Student: The target is a cupin type-2 domain-containing protein from Pseudomonadota.

Target sequence: MAAAADTAPAMSIINEEEVKRDEPPPHGAIGMSTAYRISDAAPAPRSMEFRKRILHPGAEIGLHPIAHDEVYYVLSGTGSVTSDGKTAPLKAGMAAYLYKGAVVGIKQTGAEALSIIVSYPNAAH

Starting minibinder sequence: GDEDEDPEENAMLERLPLFQEILRIAKELIREYLGDGLSPEELRRIMKMMRYIIRWALKNFDTEEEKIAAARRYMRKILAALRAARQ

The predicted pose of the binder on its target:
């Protein structure tokens, strides 16, 4: 639906269960994950992404450079985040703020799945 | 991050001569940092990481010199991290 000129698009209300998909995690396909590409359900154009991913036991988002700042926030479980060779543990309620230009990765640790929110700005245009 | 990939764009980038040139650099760096003892599975995973970095450099930098320099820099950062984790 086209919006009227000079008005913002209507808000989007998205239930994560409607966008749920099991797939290997990005950057190396190490293990299995459940992806919730929540912001994909908001009509374009949009300026940021907001996604959830559950890393199943043993899963990792492998090391890769990032082209934007991004945040990983832990909903439940435990994990380990790496940025430029420095590693820190994560647990529920903690967030990793990762800076453009770093080489980063996140892996699940412990017995329970690691559930995270990932948010980052879109590349303009 | 959690960005999606475009398979058609990836295939186009991987056909570029510059991609193949940097891929040779990647293989040299893998040998330098990690030696020759990687299992086939380890090597496959590392090569996926290297290909990602090369595509990323091709998309995010302007000149050939800048693309090569950026790719080399980030491949070395990742390989150094992998070497440290194995020790």
């Amino acid at each position: 639906m086209a919006a009227a000129a000079d008005t913002a698009p209507a808000m989007s209300i998205i239930n994560e269960e409607e966008v749920k998909r099991d797939e290997p995690p990005p950057h190396g396909a190490i293990g299995m994950s459940t992806a919730y590409r929540i912001s994909d359900a908001a009509p374009a154009p949009r300026s940021m992404e907001f996604r959830k991913r559950i890393l199943h036991p043993g899963a990792e988002i492998g090391l890769h450079p990032i082209a934007h700042d991004e945040v990983y926030y832990v909903l439940s479980g435990t994990g380990s985040v790496t940025s430029d060779g420095k590693t820190a543990p994560l647990k529920a309620g903690m967030a990793a703020y990762l800076y453009k230009g770093a080489v980063v990765g996140i892996k699940q640790t412990g017995a329970e799945a690691l559930s995270i929110i990932v948010s980052y700005p879109n590349a303009a245009h | 991050g959690d960005e999606d990939e475009d398979p058609e764009e990836n295939a186009m980038l991987e056909r570029l001569p510059l991609f193949q040139e940097i891929l040779r650099i990647a293989k040299e760096l893998i040998r330098e940092y990690l030696g020759d003892g990687l299992s086939p599975e380890e090597l496959r995973r590392i090569m996926k990481m290297m290909r990602y970095i090369i595509r990323w450099a091709l998309k995010n930098f302007d000149t050939e010199e800048e693309k090569i320099a950026a790719a080399r820099r980030y491949m070395r950062k990742i390989l150094a991290a992998l070497r440290a984790a194995r020790q």

All structures and binding outcomes here are computed predictions, not measurements.

What does Y to L at binder position 74 do?

Tutor: Predicted binding is reduced. In helix 4, Y74 rests against the target's P65, G101 and V103 and hydrogen-bonds to the G101 backbone. Leucine's side chain cannot make that bond, but the mutant has no reliable modelled placement, so the cause is uncertain.

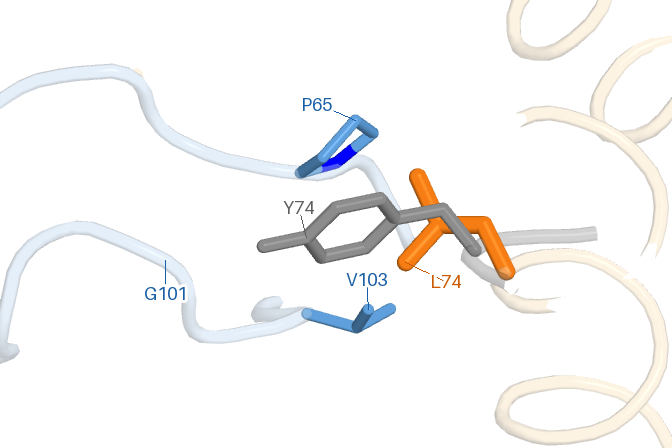
Y to L at position 74, with the old side chain gray, the new one orange, and target residues P65, G101 and V103 blue. Only one of the repeated predictions is pictured each time, with dashes for its possible hydrogen bonds; a bond that most other predictions lack is treated as absent in the text.

Student: And G to S at position 1?

Tutor: Predicted binding is essentially unchanged. This loop residue keeps its backbone hydrogen bonds to target H27 and H64 and loses the one to E70, apparently at little cost. The starting design remains the template, the best so far.

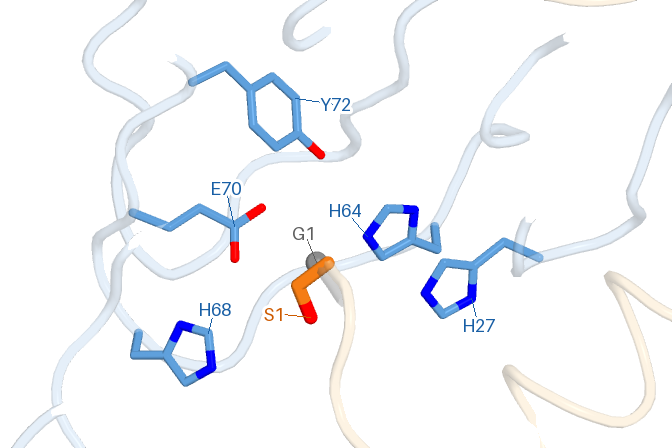
G to S at position 1, near target H27, H64 and E70.

Student: What about M to F at position 49?

Tutor: The mutant is predicted to bind worse. M49, in helix 3, touches target L63. A rigid ring may fit less well than flexible methionine, though there is no trustworthy model of this complex to confirm it.

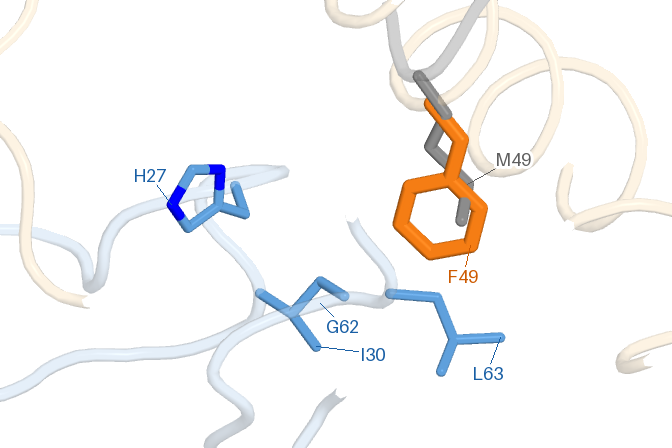
M to F at position 49, near target I30, G62 and L63.

Student: How does I to T at position 53 fare?

Tutor: Predicted binding is greatly improved, and this becomes the template. Both side chains meet target P65 from helix 3, while the binder's W56 gains contact with target I66. A smaller, more polar residue may let the helix settle better.

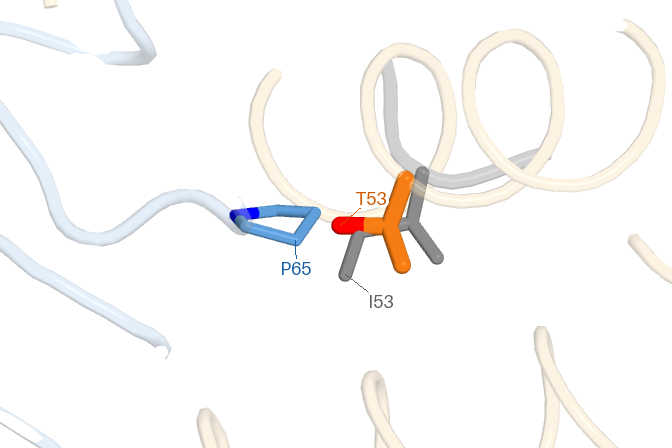
I to T at position 53, beside target P65.

Student: Then T to V at position 53?

Tutor: The modelled interaction gets weaker. Valine still touches target P65, but binder W56 loses target I66. Since valine and threonine are similar in size, the hydroxyl probably matters.

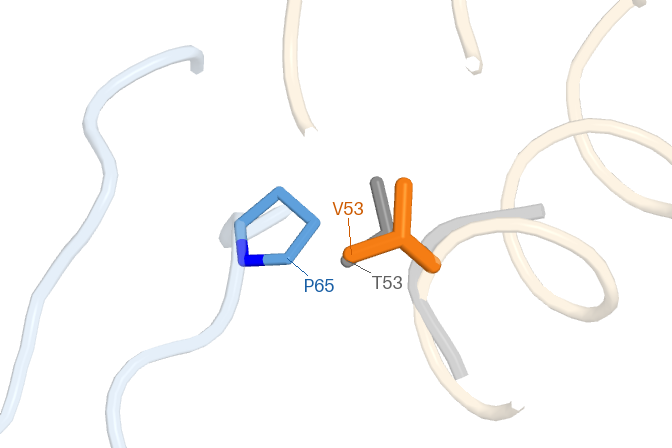
T to V at position 53, beside target P65.

Student: What happens with D to Q at position 2?

Tutor: The predicted effect is neutral, so D2 stays. The backbone bond to target R51 persists, and a hydrogen bond replaces the salt bridge to target R53, suggesting that an uncharged polar partner suffices.

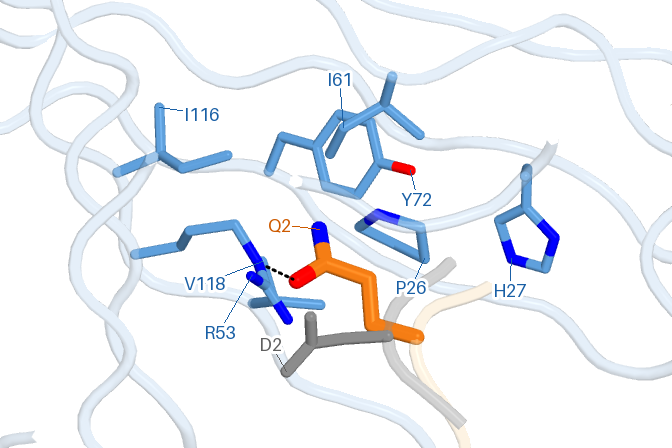
D to Q at position 2, near target H27, R53 and V118.

Student: And G to T at position 1 with K to N at position 77?

Tutor: This is expected to be a much weaker binder. T1 loses the backbone bond to target E70 and lies against H68 and Y120. In helix 4, N77 keeps contact with target V103 but lacks lysine's salt bridge to D84. Either substitution, or both, could be responsible.

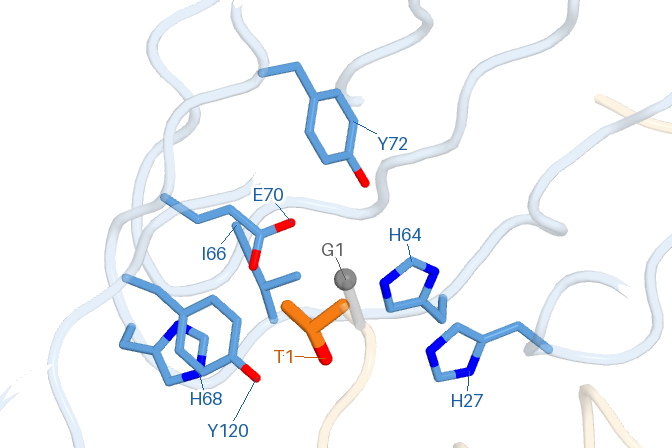
G to T at position 1, near target H68, E70 and Y120.

Student: What of G to D at position 1 with I to V at position 68?

Tutor: The predicted effect is negative. D1 brings its charge close to the target's acidic E70, a likely repulsion. Binder position 68, in helix 4, makes no lasting target contact with either side chain, though this pair cannot rule out an indirect effect.

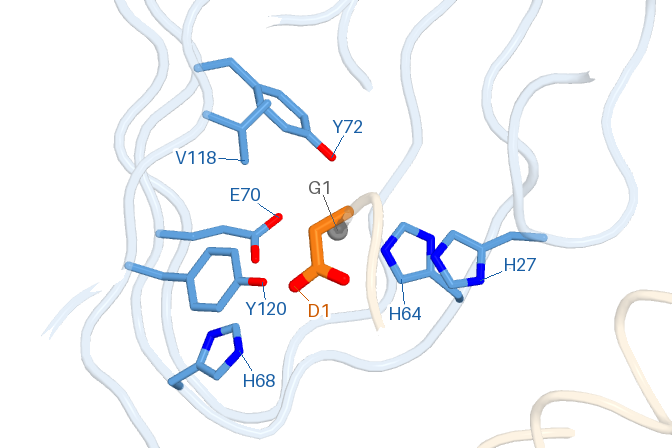
G to D at position 1, near target H27, H64 and E70.

Student: How about E to D at position 3?

Tutor: Predicted binding stays about level, and E3 is retained. In the binder's loop, it hydrogen-bonds to target H68 and touches Y120, but sits near E70. Aspartate only grazes target R51, so lost contacts and relieved repulsion may cancel.

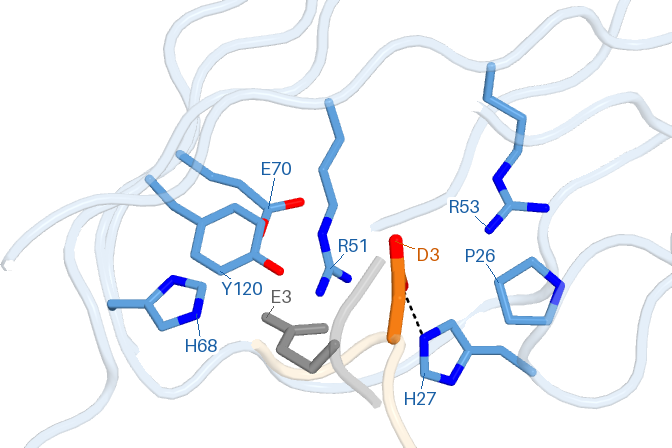
E to D at position 3, near target R51, H68, E70 and Y120.

Student: And G to D at position 1 alone?

Tutor: It is predicted to bind worse. Glycine's backbone bonds to target H27, H64 and E70 give way to glancing contacts. Since serine is tolerated, aspartate's charge or greater bulk is the likely problem.

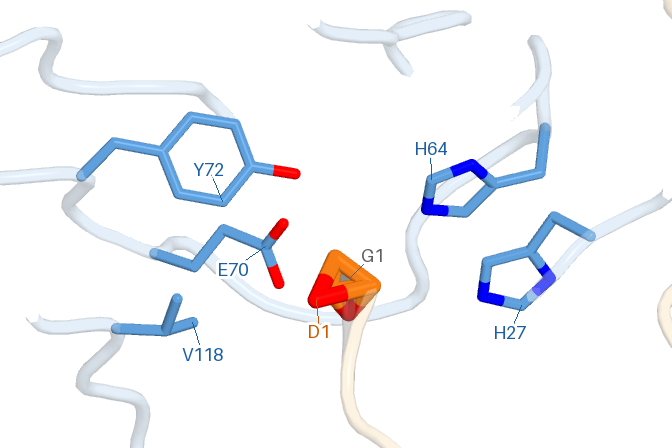
G to D at position 1, near target H27, H64, E70 and Y72.

Student: What does A to T at position 81 do?

Tutor: The modelled interaction gets stronger, and T81 joins T53 in the template. Alanine, in helix 4, scarcely reaches target L63 and G85. Threonine sits against L63, plausibly filling space that alanine leaves empty.

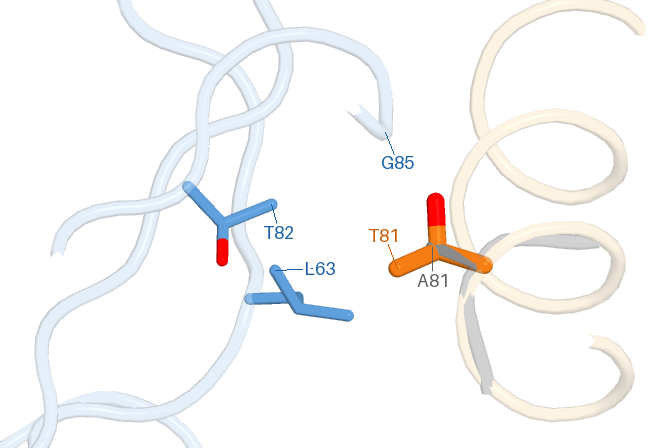
A to T at position 81, near target L63, T82 and G85.

Student: And Y to S at position 52?

Tutor: Predicted binding is sharply reduced. The helix 3 tyrosine spans target H27, H64 and P65, whereas serine merely brushes H27. Binder E3 and R45 also lose packing against target H68 and G28, respectively, so the ring may steady the wider interface.

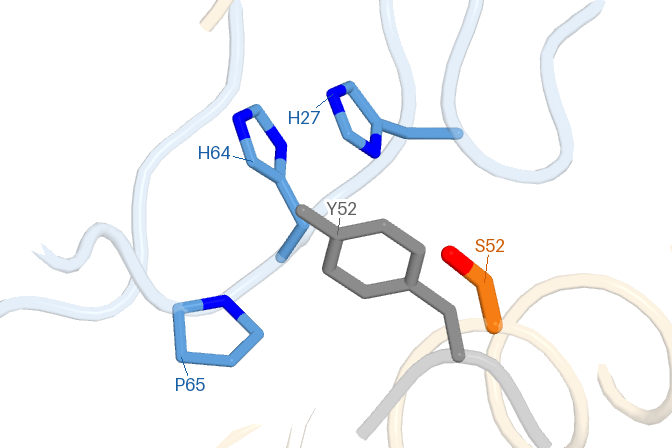
Y to S at position 52, near target H27, H64 and P65.

Student: What about D to T at position 2 with K to R at position 77?

Tutor: The pair is expected to give a weaker binder. R77 preserves the salt bridge to target D84, but T2 leaves target R51 and R53 for H27 and H64. Binder E3 takes over those arginines and abandons target H68, while G1 loses its bond to target E70. The rearranged loop is a plausible cause, although neither substitution is isolated.

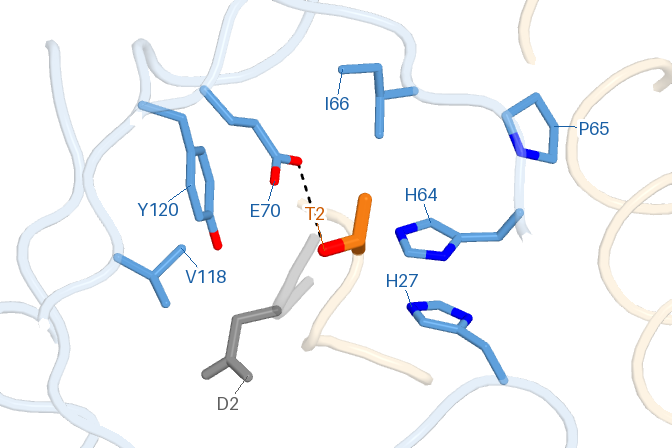
D to T at position 2, near target H27, H64 and V118.

Student: How does E to D at position 3 behave now that the template carries T81?

Tutor: Again, predicted binding is about the same, so E3 stays. This time aspartate keeps the contacts with target H68 and Y120 and adds a hydrogen bond to Y120. Either acid seems acceptable.

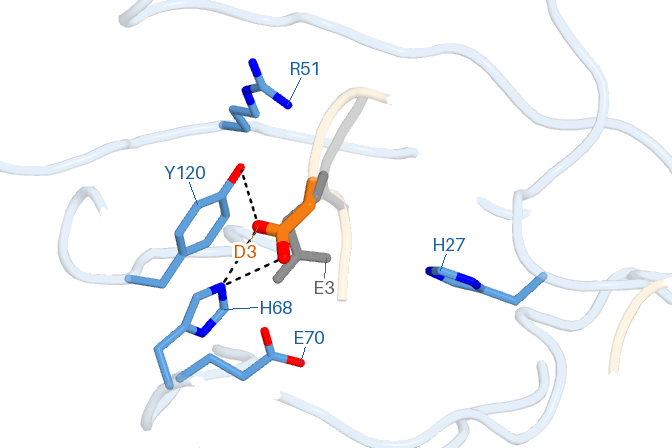
E to D at position 3, near target H68 and Y120.

Student: And Y to F at position 52 with L to K at position 82?

Tutor: Together their predicted effect is neutral, and neither is carried forward. F52 covers target H27, H64 and P65 as tyrosine does, suggesting the ring matters more than the hydroxyl. In helix 4, K82 gives up most of leucine's contact with target L63.

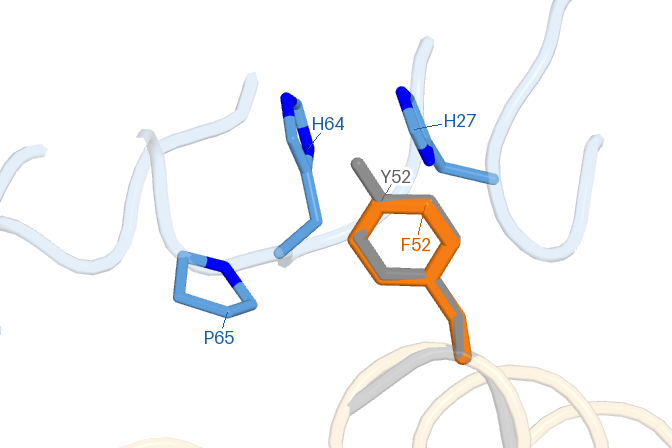
Y to F at position 52, near target H27, H64 and P65.

Student: What comes of W to Y at position 56?

Tutor: The modelled interaction is about as strong, leaving the template as it is. Both rings reach target P65, I66 and A67 from helix 3. Tyrosine adds a hydrogen bond to the I66 backbone, perhaps offset by binder Y74 losing its bond to target G101.

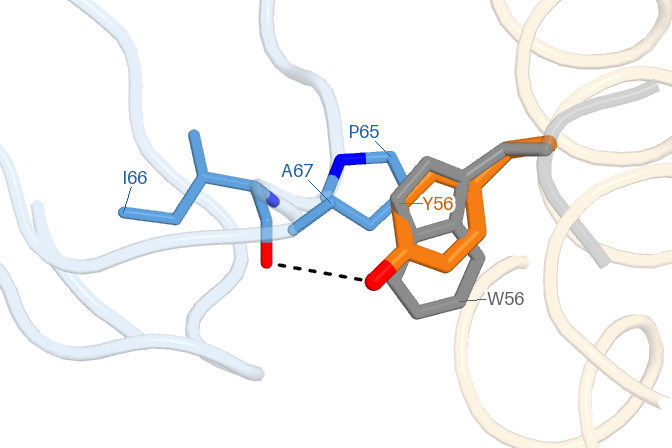
W to Y at position 56, near target P65, I66 and A67.

Student: And T to D at position 53?

Tutor: Predicted binding is reduced. Aspartate hardly meets target P65, and binder R45 and K48 lose contact with target G28. A charged group probably suits the nonpolar proline ring less well than threonine, which offers a methyl group.

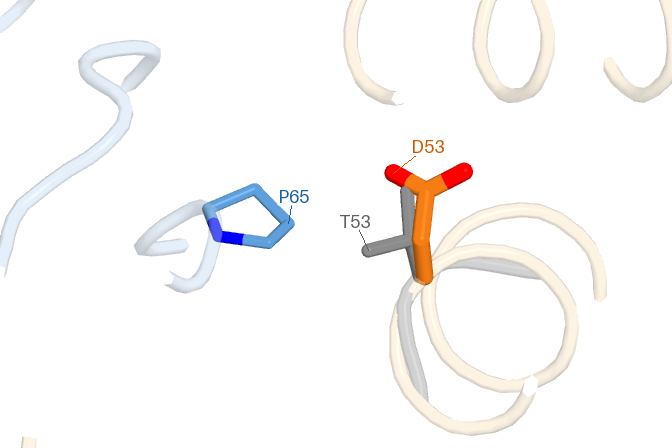
T to D at position 53, beside target P65.

Student: What about W to V at position 56 with N to H at position 60?

Tutor: This mutant is predicted to bind better and becomes the template. V56 touches only target P65, while H60, one helical turn along, settles against target A67, which asparagine scarcely reaches. Binder D2 gains a backbone bond to target Y120, and Y74 loses its bond to target G101. The two new residues may share this surface better, but neither can be credited alone.

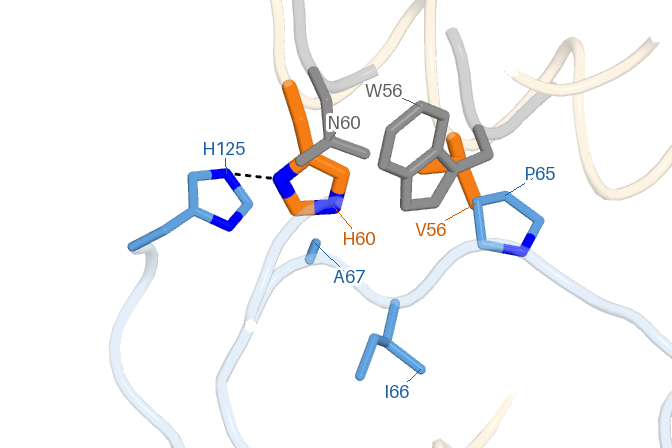
W to V at position 56 and N to H at position 60, near target P65, I66 and A67.

Student: Which design is best overall?

Tutor: That one, combining I to T at position 53, W to V at position 56, N to H at position 60 and A to T at position 81. It is predicted to bind far better than the start, with a confidently modelled interface.

Final sequence: GDEDEDPEENAMLERLPLFQEILRIAKELIREYLGDGLSPEELRRIMKMMRYTIRVALKHFDTEEEKIAAARRYMRKILATLRAARQ

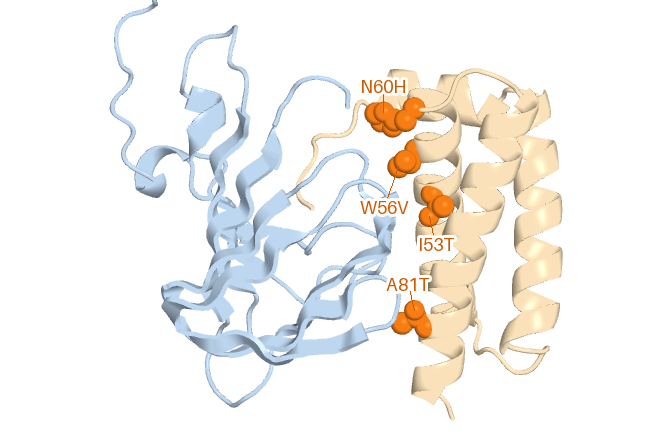
The final complex, with the target pale blue, the binder pale orange, and side chains that differ from the start as orange spheres.

Student: So what does this target want from a binder?

Tutor: In the binder's opening loop, the predictions favor glycine or serine at position 1, with its backbone bonded to target H27 and H64. Acidic residues follow, although glutamine also serves at position 2. D2 pairs with target R53, E3 with H68, and D4 with R37 and R51.

In helix 3, they favor methionine at 49, an aromatic ring at 52 across target H27, H64 and P65, and threonine at 53 against P65. Valine at 56 and histidine at 60 are favored as a pair. In helix 4, the best model has Y74 against target P65, G101 and V103, K77 bridging to target D84, and I78, T81 and L82 around target L63.

The predictions argue against aspartate at 1, phenylalanine at 49, serine at 52, leucine at 74, and isoleucine, valine or aspartate at 53. They also disfavor threonine at 1 combined with asparagine at 77, and threonine at 2 combined with arginine at 77.